The target is a NUDIX hydrolase from Planctomycetota, and the binder is a nanobody; residues in both are numbered sequentially along the chains shown.

Target sequence: MPDLWANTRVIGLIQRFDNAYLVCRAAGDPTVPWTFPTGETAPGESCEAAMRRCGESLLGMRLEIDVGQPPIAAVLEGRPMTLRYFFCGVLGERPPQPPRVEHRWVRKDELLTLPVDPLHADVIRWLAQQPL

Starting nanobody, the first current lead: QVQLQESGGGLVQAGGSLRLSCAASGSIISLPNVGWYRQAPGKQRELVAHSIGRFNIDYADSVKGRFTISRDNAKNTVYLQMNSLKPEDTAVYYCNALQLIGFSSPEDYWGQGTQVTVSS

Computed backbone of the complex, before any changes:
Amino acid sequence: MPDLWANTRVIGLIQRFDNAYLVCRAAGDPTVPWTFPTGETAPGESCEAAMRRCGESLLGMRLEIDVGQPPIAAVLEGRPMTLRYFFCGVLGERPPQPPRVEHRWVRKDELLTLPVDPLHADVIRWLAQQPL
Amino acid sequence: QVQLQESGGGLVQAGGSLRLSCAASGSIISLPNVGWYRQAPGKQRELVAHSIGRFNIDYADSVKGRFTISRDNAKNTVYLQMNSLKPEDTAVYYCNALQLIGFSSPEDYWGQGTQVTVSS
Repeated sequence: MPDLWANTRVIGLIQRFDNAYLVCRAAGDPTVPWTFPTGETAPGESCEAAMRRCGESLLGMRLEIDVGQPPIAAVLEGRPMTLRYFFCGVLGERPPQPPRVEHRWVRKDELLTLPVDPLHADVIRWLAQQPL
Repeated sequence: QVQLQESGGGLVQAGGSLRLSCAASGSIISLPNVGWYRQAPGKQRELVAHSIGRFNIDYADSVKGRFTISRDNAKNTVYLQMNSLKPEDTAVYYCNALQLIGFSSPEDYWGQGTQVTVSS
């Protein structure tokens, strides 16, 4: 049923060709765990459009959506929610907009040692298990 | 259920080229992870090339610079372009794809294999 997914959080697994993934966190507090770039769909907005908007608004980056993952049911802060992960690349230069968040490129094998939001534990474990 | 079918194998002289194809069909949800493996007689199956999406690509050292993995998501097809082939590349080549339903319960699929024989 489409209404099973009435509130969807999109999460970007943004790839670089040297096997690095982009992680981000709120600027100005180095104790905050890293996370993958994320946002929620607006009414009438597709998940792909939300993922592109998220990349532009948080990072100033134009994303190329490669493949989206099936929805995952979750409960965040007591609220039912759908998560959808997207493998993405970064398209070429756009006129600059400063990022609203701190970001880093982190190799797959380093993700296990980085303090990352536990919401992403399964995807980080999965990525670390993939062949190089 | 997903079915993978390889094609494009055959006999080729050393220095030659082949392009392998792997067509995926069936109940496809998401196949972000694809790869090519090979197995020579009496040896263990080994990774040749691996892709997570289109932008995270890795190769075995023995094939770097000679082999290229690529994919056409519209056709659910993955390719392996093999150039500068050597007799030691002789093997059965297998396509592998991982269907993700969630990251903790991936479904692993394998093709039946296609023979590549490189004569000296």

Every structure and every verdict on binding below comes from computation, not from an experiment.

The first round tries p.Leu31Phe, in CDR1 of the nanobody. The p.Leu31Phe variant's predicted grip on the target is about as tight as before, so the current lead stays unchanged. Leu31 has no steady contact with the target, and neither does Phe31. The larger aromatic ring finds nothing to rest against. Elsewhere, the binder's Leu100 loses its contact with the target's Gln69, a shift that seems to matter little. A side chain that doesn't reach the target probably has little direct influence on binding.

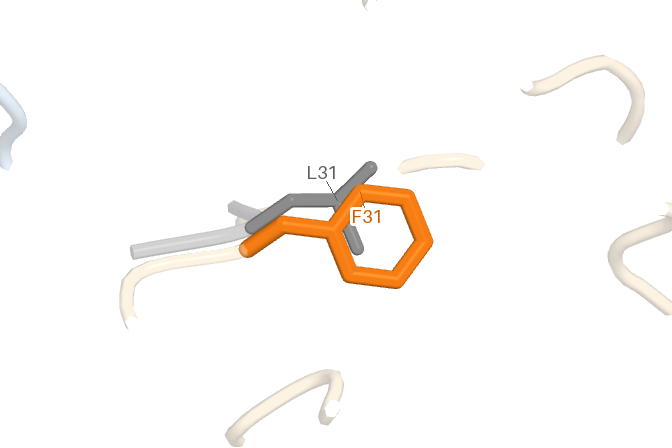
p.Leu31Phe, with the old side chain in gray and the new one in orange; target residues would be blue, but none is close enough to be drawn. In every panel, a dashed line is a polar contact in that particular model; the text goes by what most predictions agree on, which may be fewer bonds.

The next round moves to CDR2 with p.Phe55Asn. It seems to leave the predicted affinity intact, and the current lead keeps Phe55. That phenylalanine lies against the target's Gln15, Glu64, Asp66, Cys88 and Gly89, whereas Asn55 keeps only Gln15. The binder's Asn73 also loses its hydrogen bond to Asp66. So much lost contact with so little predicted cost suggests that the ring gains little here, perhaps because part of its surroundings is acidic and polar rather than greasy.

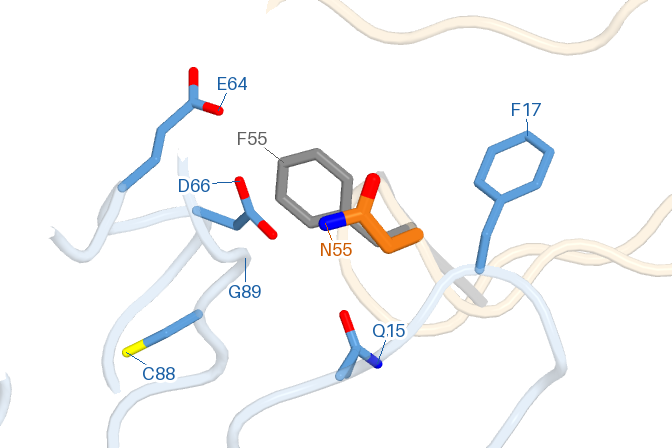
p.Phe55Asn, shown with the target's Gln15, Phe17, Glu64, Asp66, Cys88 and Gly89.

In CDR3, the mutation is p.Leu98Gln. The variant looks, by prediction, like a far better binder than the running best, and it becomes the current lead. Leu98 packs against the target's Trp126; Gln98 makes a hydrogen bond to that same tryptophan. The likely reason is polarity: tryptophan is mostly greasy but has a polar group, which glutamine can engage and leucine cannot. Around it, the binder's Ser30 gains contact with the target's Pro70, while Asn73 loses its hydrogen bond to Asp66 and Leu100 its contact with Gln69.

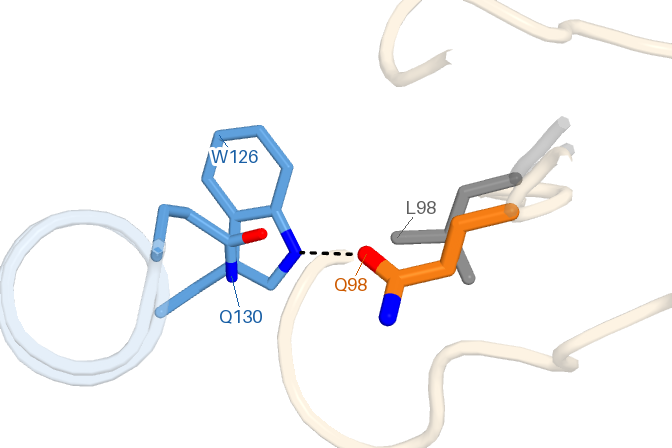
p.Leu98Gln, shown with the target's Trp126 and Gln130.

With Gln98 in place, the next round returns to CDR1 for p.Ile29Val. Applied to this binder, the mutation is predicted to be neutral for binding the target, and the lead keeps Ile29. Both side chains rest on the target's Pro70. Valine is slightly smaller than isoleucine but just as greasy, so it probably does the same job.

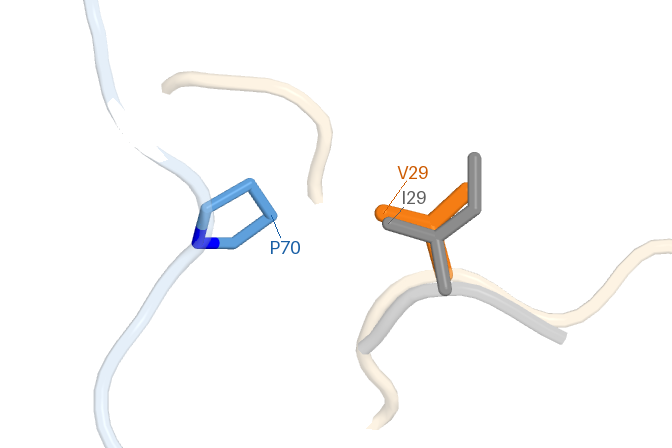
p.Ile29Val, shown with the target's Pro70.

Next comes p.Ile52Arg, in CDR2. The variant's predicted grip on the target is far looser than before, and the current lead keeps Ile52. Isoleucine sits against the target's Phe87, Trp126 and Gln130, while its backbone hydrogen-bonds to Gln15. Arg52 gives up that backbone bond but gains hydrogen bonds to Asn19, Tyr21 and the backbone of Leu132, along with contacts to Lys108 and Leu127. More hydrogen bonds don't rescue it. A plausible reason is that a positive charge is poorly placed among greasy residues and beside the equally positive Lys108.

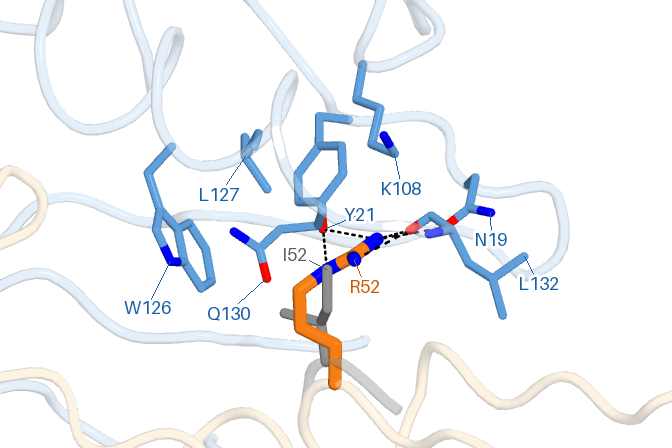
p.Ile52Arg, shown with the target's Asn19, Tyr21, Lys108, Trp126, Leu127, Gln130 and Leu132.

One position along, the mutation is p.Gly53Leu. It seems to diminish the predicted affinity, so Gly53 stays in the lead. Glycine only grazes the target's Gln15 and Asp66. Leu53 settles against Asp66 and Phe87, yet its neighbors lose ground: Pro32 leaves Phe87, Asn33 leaves Trp126, and the backbone of Ile52 drops its hydrogen bond to Gln15. The added bulk may be crowding out contacts that were already working.

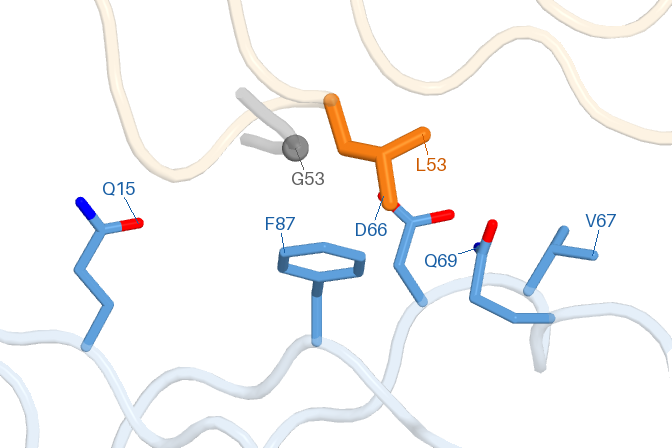
p.Gly53Leu, shown with the target's Gln15, Asp66, Val67, Gln69 and Phe87.

At the end of CDR2, the next round tests p.Asp58Ile. By prediction, the variant looks like neither a better nor a worse binder than the running best, and the lead keeps Asp58. Both the aspartate and the isoleucine touch the target's Leu132, and the binder's Phe103 gains a contact with Phe87. Swapping a charged side chain for a greasy one would suit Leu132, but any benefit is apparently too small to show or is offset elsewhere.

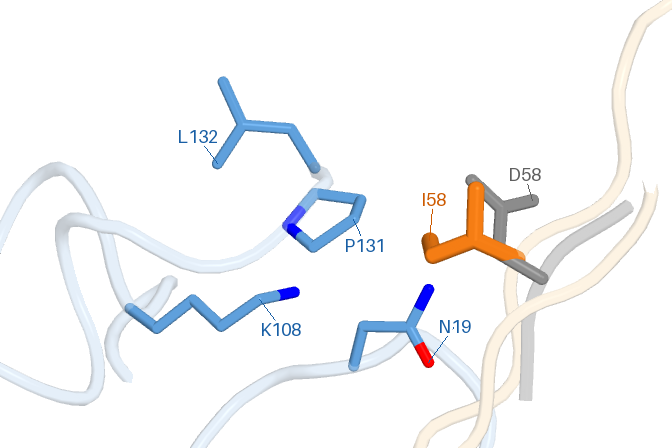
p.Asp58Ile, shown with the target's Asn19, Lys108, Pro131 and Leu132.

Back at the CDR2 glycine, the mutation is p.Gly53Ile. Applied to this binder, it is predicted to be detrimental to binding the target, and the lead again keeps Gly53. Ile53 touches the target's Gln15, Asp66, Val67 and Phe87, far more than glycine reaches. The binder's Arg54 even gains a salt bridge with Asp66, and Phe103 a contact with Phe87, while Asn56 loses its contact with Tyr21. The extra contacts don't pay off, perhaps because a bulky, greasy side chain fits poorly beside the charged Asp66.

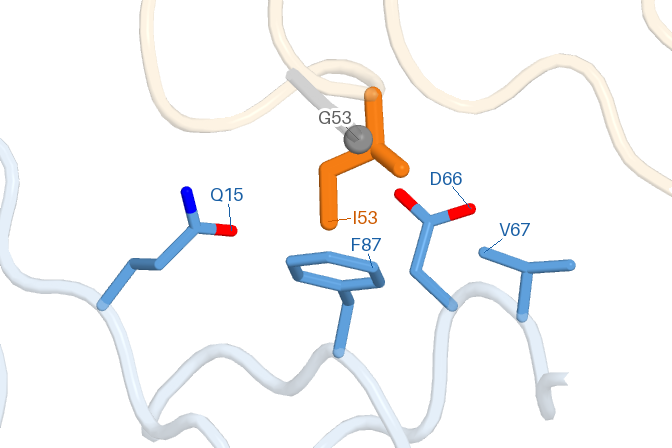
p.Gly53Ile, shown with the target's Gln15, Asp66, Val67 and Phe87.

The next round shortens a CDR3 side chain with p.Phe103Leu. The variant's predicted grip on the target is far looser than before, and the lead keeps Phe103. The phenylalanine lies against the target's Tyr85, Asp122, Val123 and Trp126. Leu103 keeps the first three and adds Ile72, but loses Trp126. A smaller side chain without an aromatic ring probably fills this greasy, aromatic site less well. Other contacts shift too: the binder's Asn56 loses both its hydrogen bond to Tyr21 and its packing there, and Ser30 leaves Pro70.

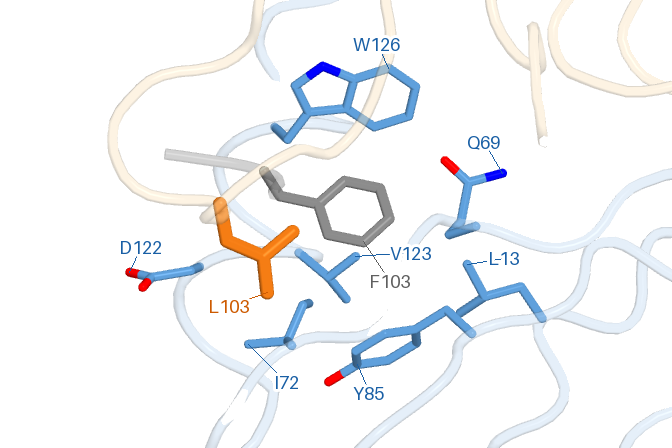
p.Phe103Leu, shown with the target's Leu13, Gln69, Ile72, Tyr85, Asp122, Val123 and Trp126.

The glutamine at position 98 is now tested with p.Gln98Met. This seems to diminish the predicted affinity, and Gln98 stays. Methionine is similar in length but greasy, and it lies against the target's Trp126 without the hydrogen bond that glutamine makes. As with the original leucine, touching the tryptophan appears to be worth less than bonding to it.

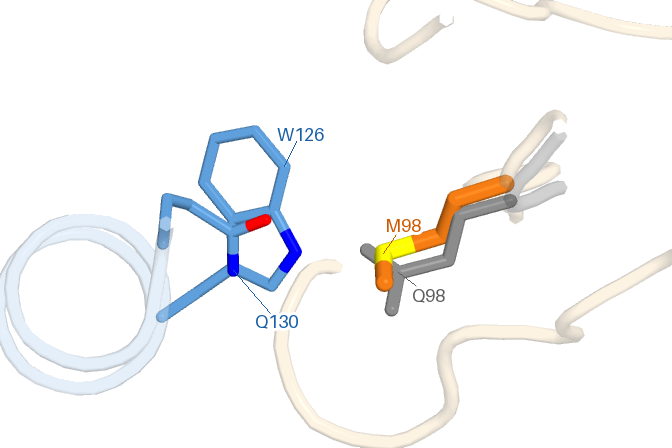
p.Gln98Met, shown with the target's Trp126 and Gln130.

Near the end of CDR3, the mutation is p.Ser104Lys. The variant looks, by prediction, like neither a better nor a worse binder than the running best, so the lead keeps Ser104. Serine just brushes the target's Asp122, while Lys104 makes fuller contact with it. Their opposite charges should attract, but the model shows no salt bridge, which may be why the longer side chain brings no visible gain.

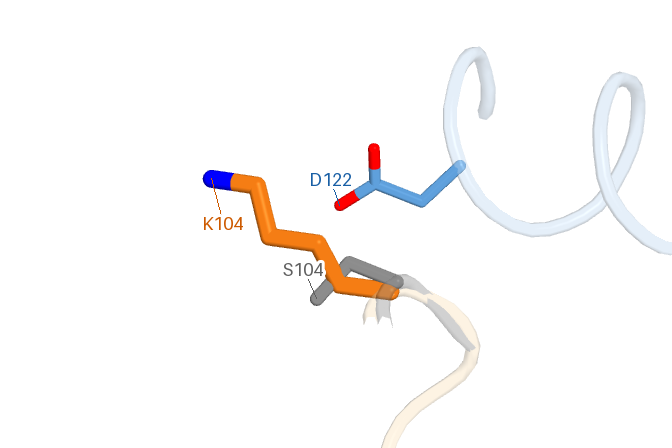
p.Ser104Lys, shown with the target's Asp122.

In CDR2 again, the next round tries p.Ser51Tyr. Applied to this binder, it is predicted to be detrimental to binding the target, and Ser51 stays in the lead. Neither the serine nor the tyrosine holds a steady contact with the target. The one listed change is that the binder's Asn56 no longer packs against Tyr21, which hardly explains the result on its own. The much larger side chain may disturb the loop.

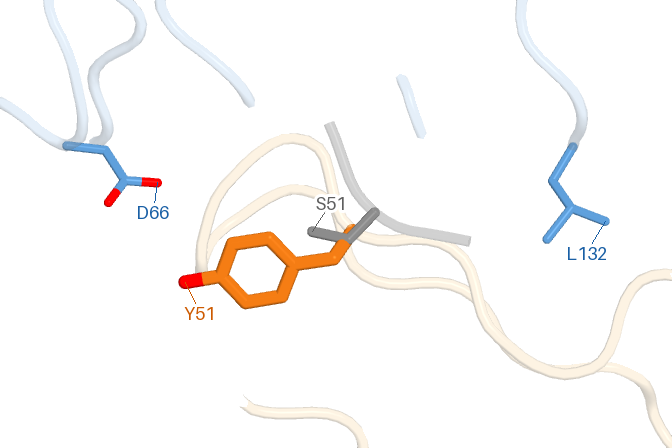
p.Ser51Tyr, shown with the target's Asp66 and Leu132.

An aromatic side chain now goes into the glycine position, as p.Gly53Phe. The variant's predicted grip on the target is looser than before, and the lead still has Gly53. Phe53 packs against the target's Asp66, Val67 and Phe87, and the binder's Pro32 gains Trp126. In exchange, the backbone of Ile52 loses its hydrogen bond to Gln15, and Asn56 its contact with Tyr21. Like leucine and isoleucine here, phenylalanine gains contacts of its own without a predicted benefit, which again points to bulk as the likely problem.

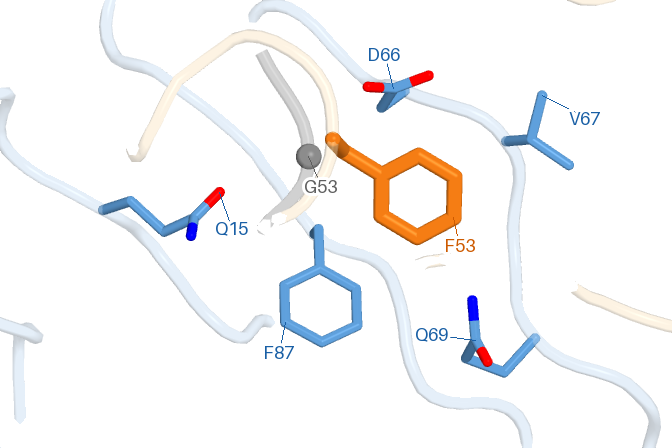
p.Gly53Phe, shown with the target's Gln15, Asp66, Val67, Gln69 and Phe87.

A mutation seen earlier, p.Phe55Asn, is now repeated on the lead that carries Gln98. It seems, once more, to leave the predicted affinity intact, and Phe55 stays. Asn55 again keeps the target's Gln15 and gives up Glu64, Cys88 and Gly89. This time the binder's Asn73 gains a hydrogen bond to the backbone of Asp66, and both Leu100 and Phe103 gain Gln69, while Ser30 loses Pro70. Those gains may offset the loss, but the matching earlier result suggests that the ring is simply not essential.

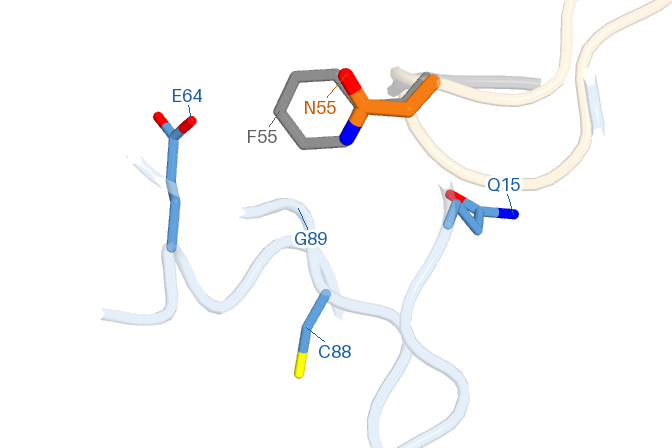
p.Phe55Asn on the lead with Gln98, shown with the target's Gln15, Glu64, Cys88 and Gly89.

In CDR1, the next round makes p.Asn33Ser. The variant looks, by prediction, like a better binder than the running best, and it becomes the current lead, now carrying both Gln98 and Ser33. Serine keeps what asparagine had: contact with the target's Trp126 and a hydrogen bond to Gln130. The differences are in its neighbors, as Pro32 gains Trp126 and Ile52 gains Lys108 and Leu127. The smaller side chain may leave room for them to settle closer.

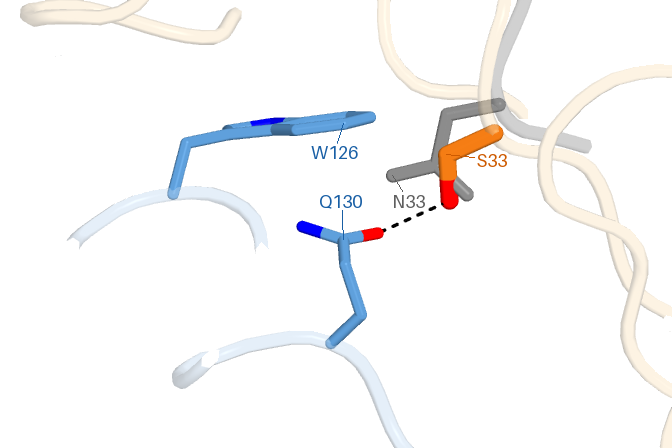
p.Asn33Ser, shown with the target's Trp126 and Gln130.

The next round goes to CDR3 for p.Leu100Tyr. Applied to this binder, the mutation is predicted to be detrimental to binding the target, and the lead keeps Leu100. Leucine packs against the target's Trp126; Tyr100 turns to Gln69, Pro70 and Ile72 instead. Three new contacts don't make up for the one lost, perhaps because the larger, more polar tyrosine gives up a greasy contact with the tryptophan.

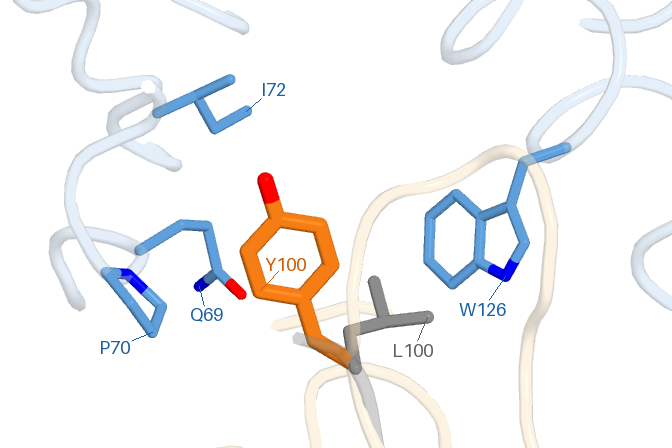
p.Leu100Tyr, shown with the target's Gln69, Pro70, Ile72 and Trp126.

That was the last round. The overall best is the lead carrying p.Leu98Gln/p.Asn33Ser, predicted to bind far better than the starting nanobody.

Best design: QVQLQESGGGLVQAGGSLRLSCAASGSIISLPSVGWYRQAPGKQRELVAHSIGRFNIDYADSVKGRFTISRDNAKNTVYLQMNSLKPEDTAVYYCNAQQLIGFSSPEDYWGQGTQVTVSS

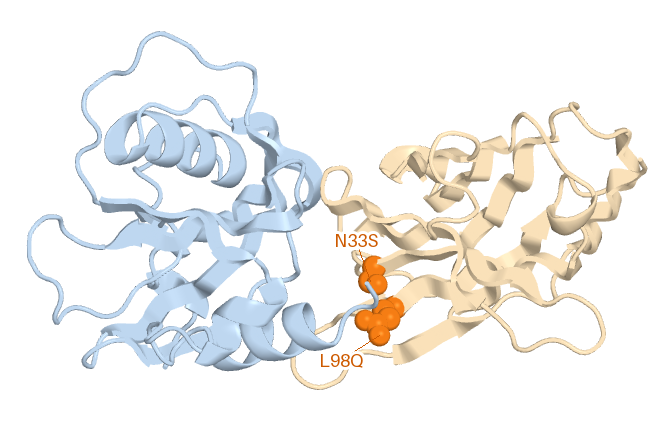
The whole complex, with the target in pale blue, the nanobody in pale orange, and the two changed side chains, Ser33 and Gln98, as orange spheres.

What does this target want from a binder? The predictions center on Trp126, a large, mostly greasy residue with a polar group. They favor a side chain at position 98 that can hydrogen-bond to it: glutamine outranks both leucine and methionine. Around it, they favor greasy side chains that fit: isoleucine at 52 rather than a charged arginine, phenylalanine at 103 rather than the smaller leucine, and leucine at 100 rather than tyrosine. At 33, a small polar serine does better than asparagine while keeping the same contacts.

Position 53, beside the target's Asp66, is best left as glycine, since leucine, isoleucine and phenylalanine all lower the predicted affinity despite touching more of the target. Tyrosine at 51 is also best avoided, though the contacts don't show clearly why.

Other positions look tolerant. Valine can replace isoleucine at 29, asparagine can replace phenylalanine at 55, and isoleucine can replace aspartate at 58, all with little predicted effect; the same goes for phenylalanine at 31 and lysine at 104. Arg54, which forms salt bridges with the target's acidic Glu64 and Asp66, was never varied. Keeping its positive charge is sensible chemistry, but not a tested lesson.

The broader point is that counting contacts is a poor guide here. The predictions favor matching size and polarity to each spot, and protecting neighbors that already fit.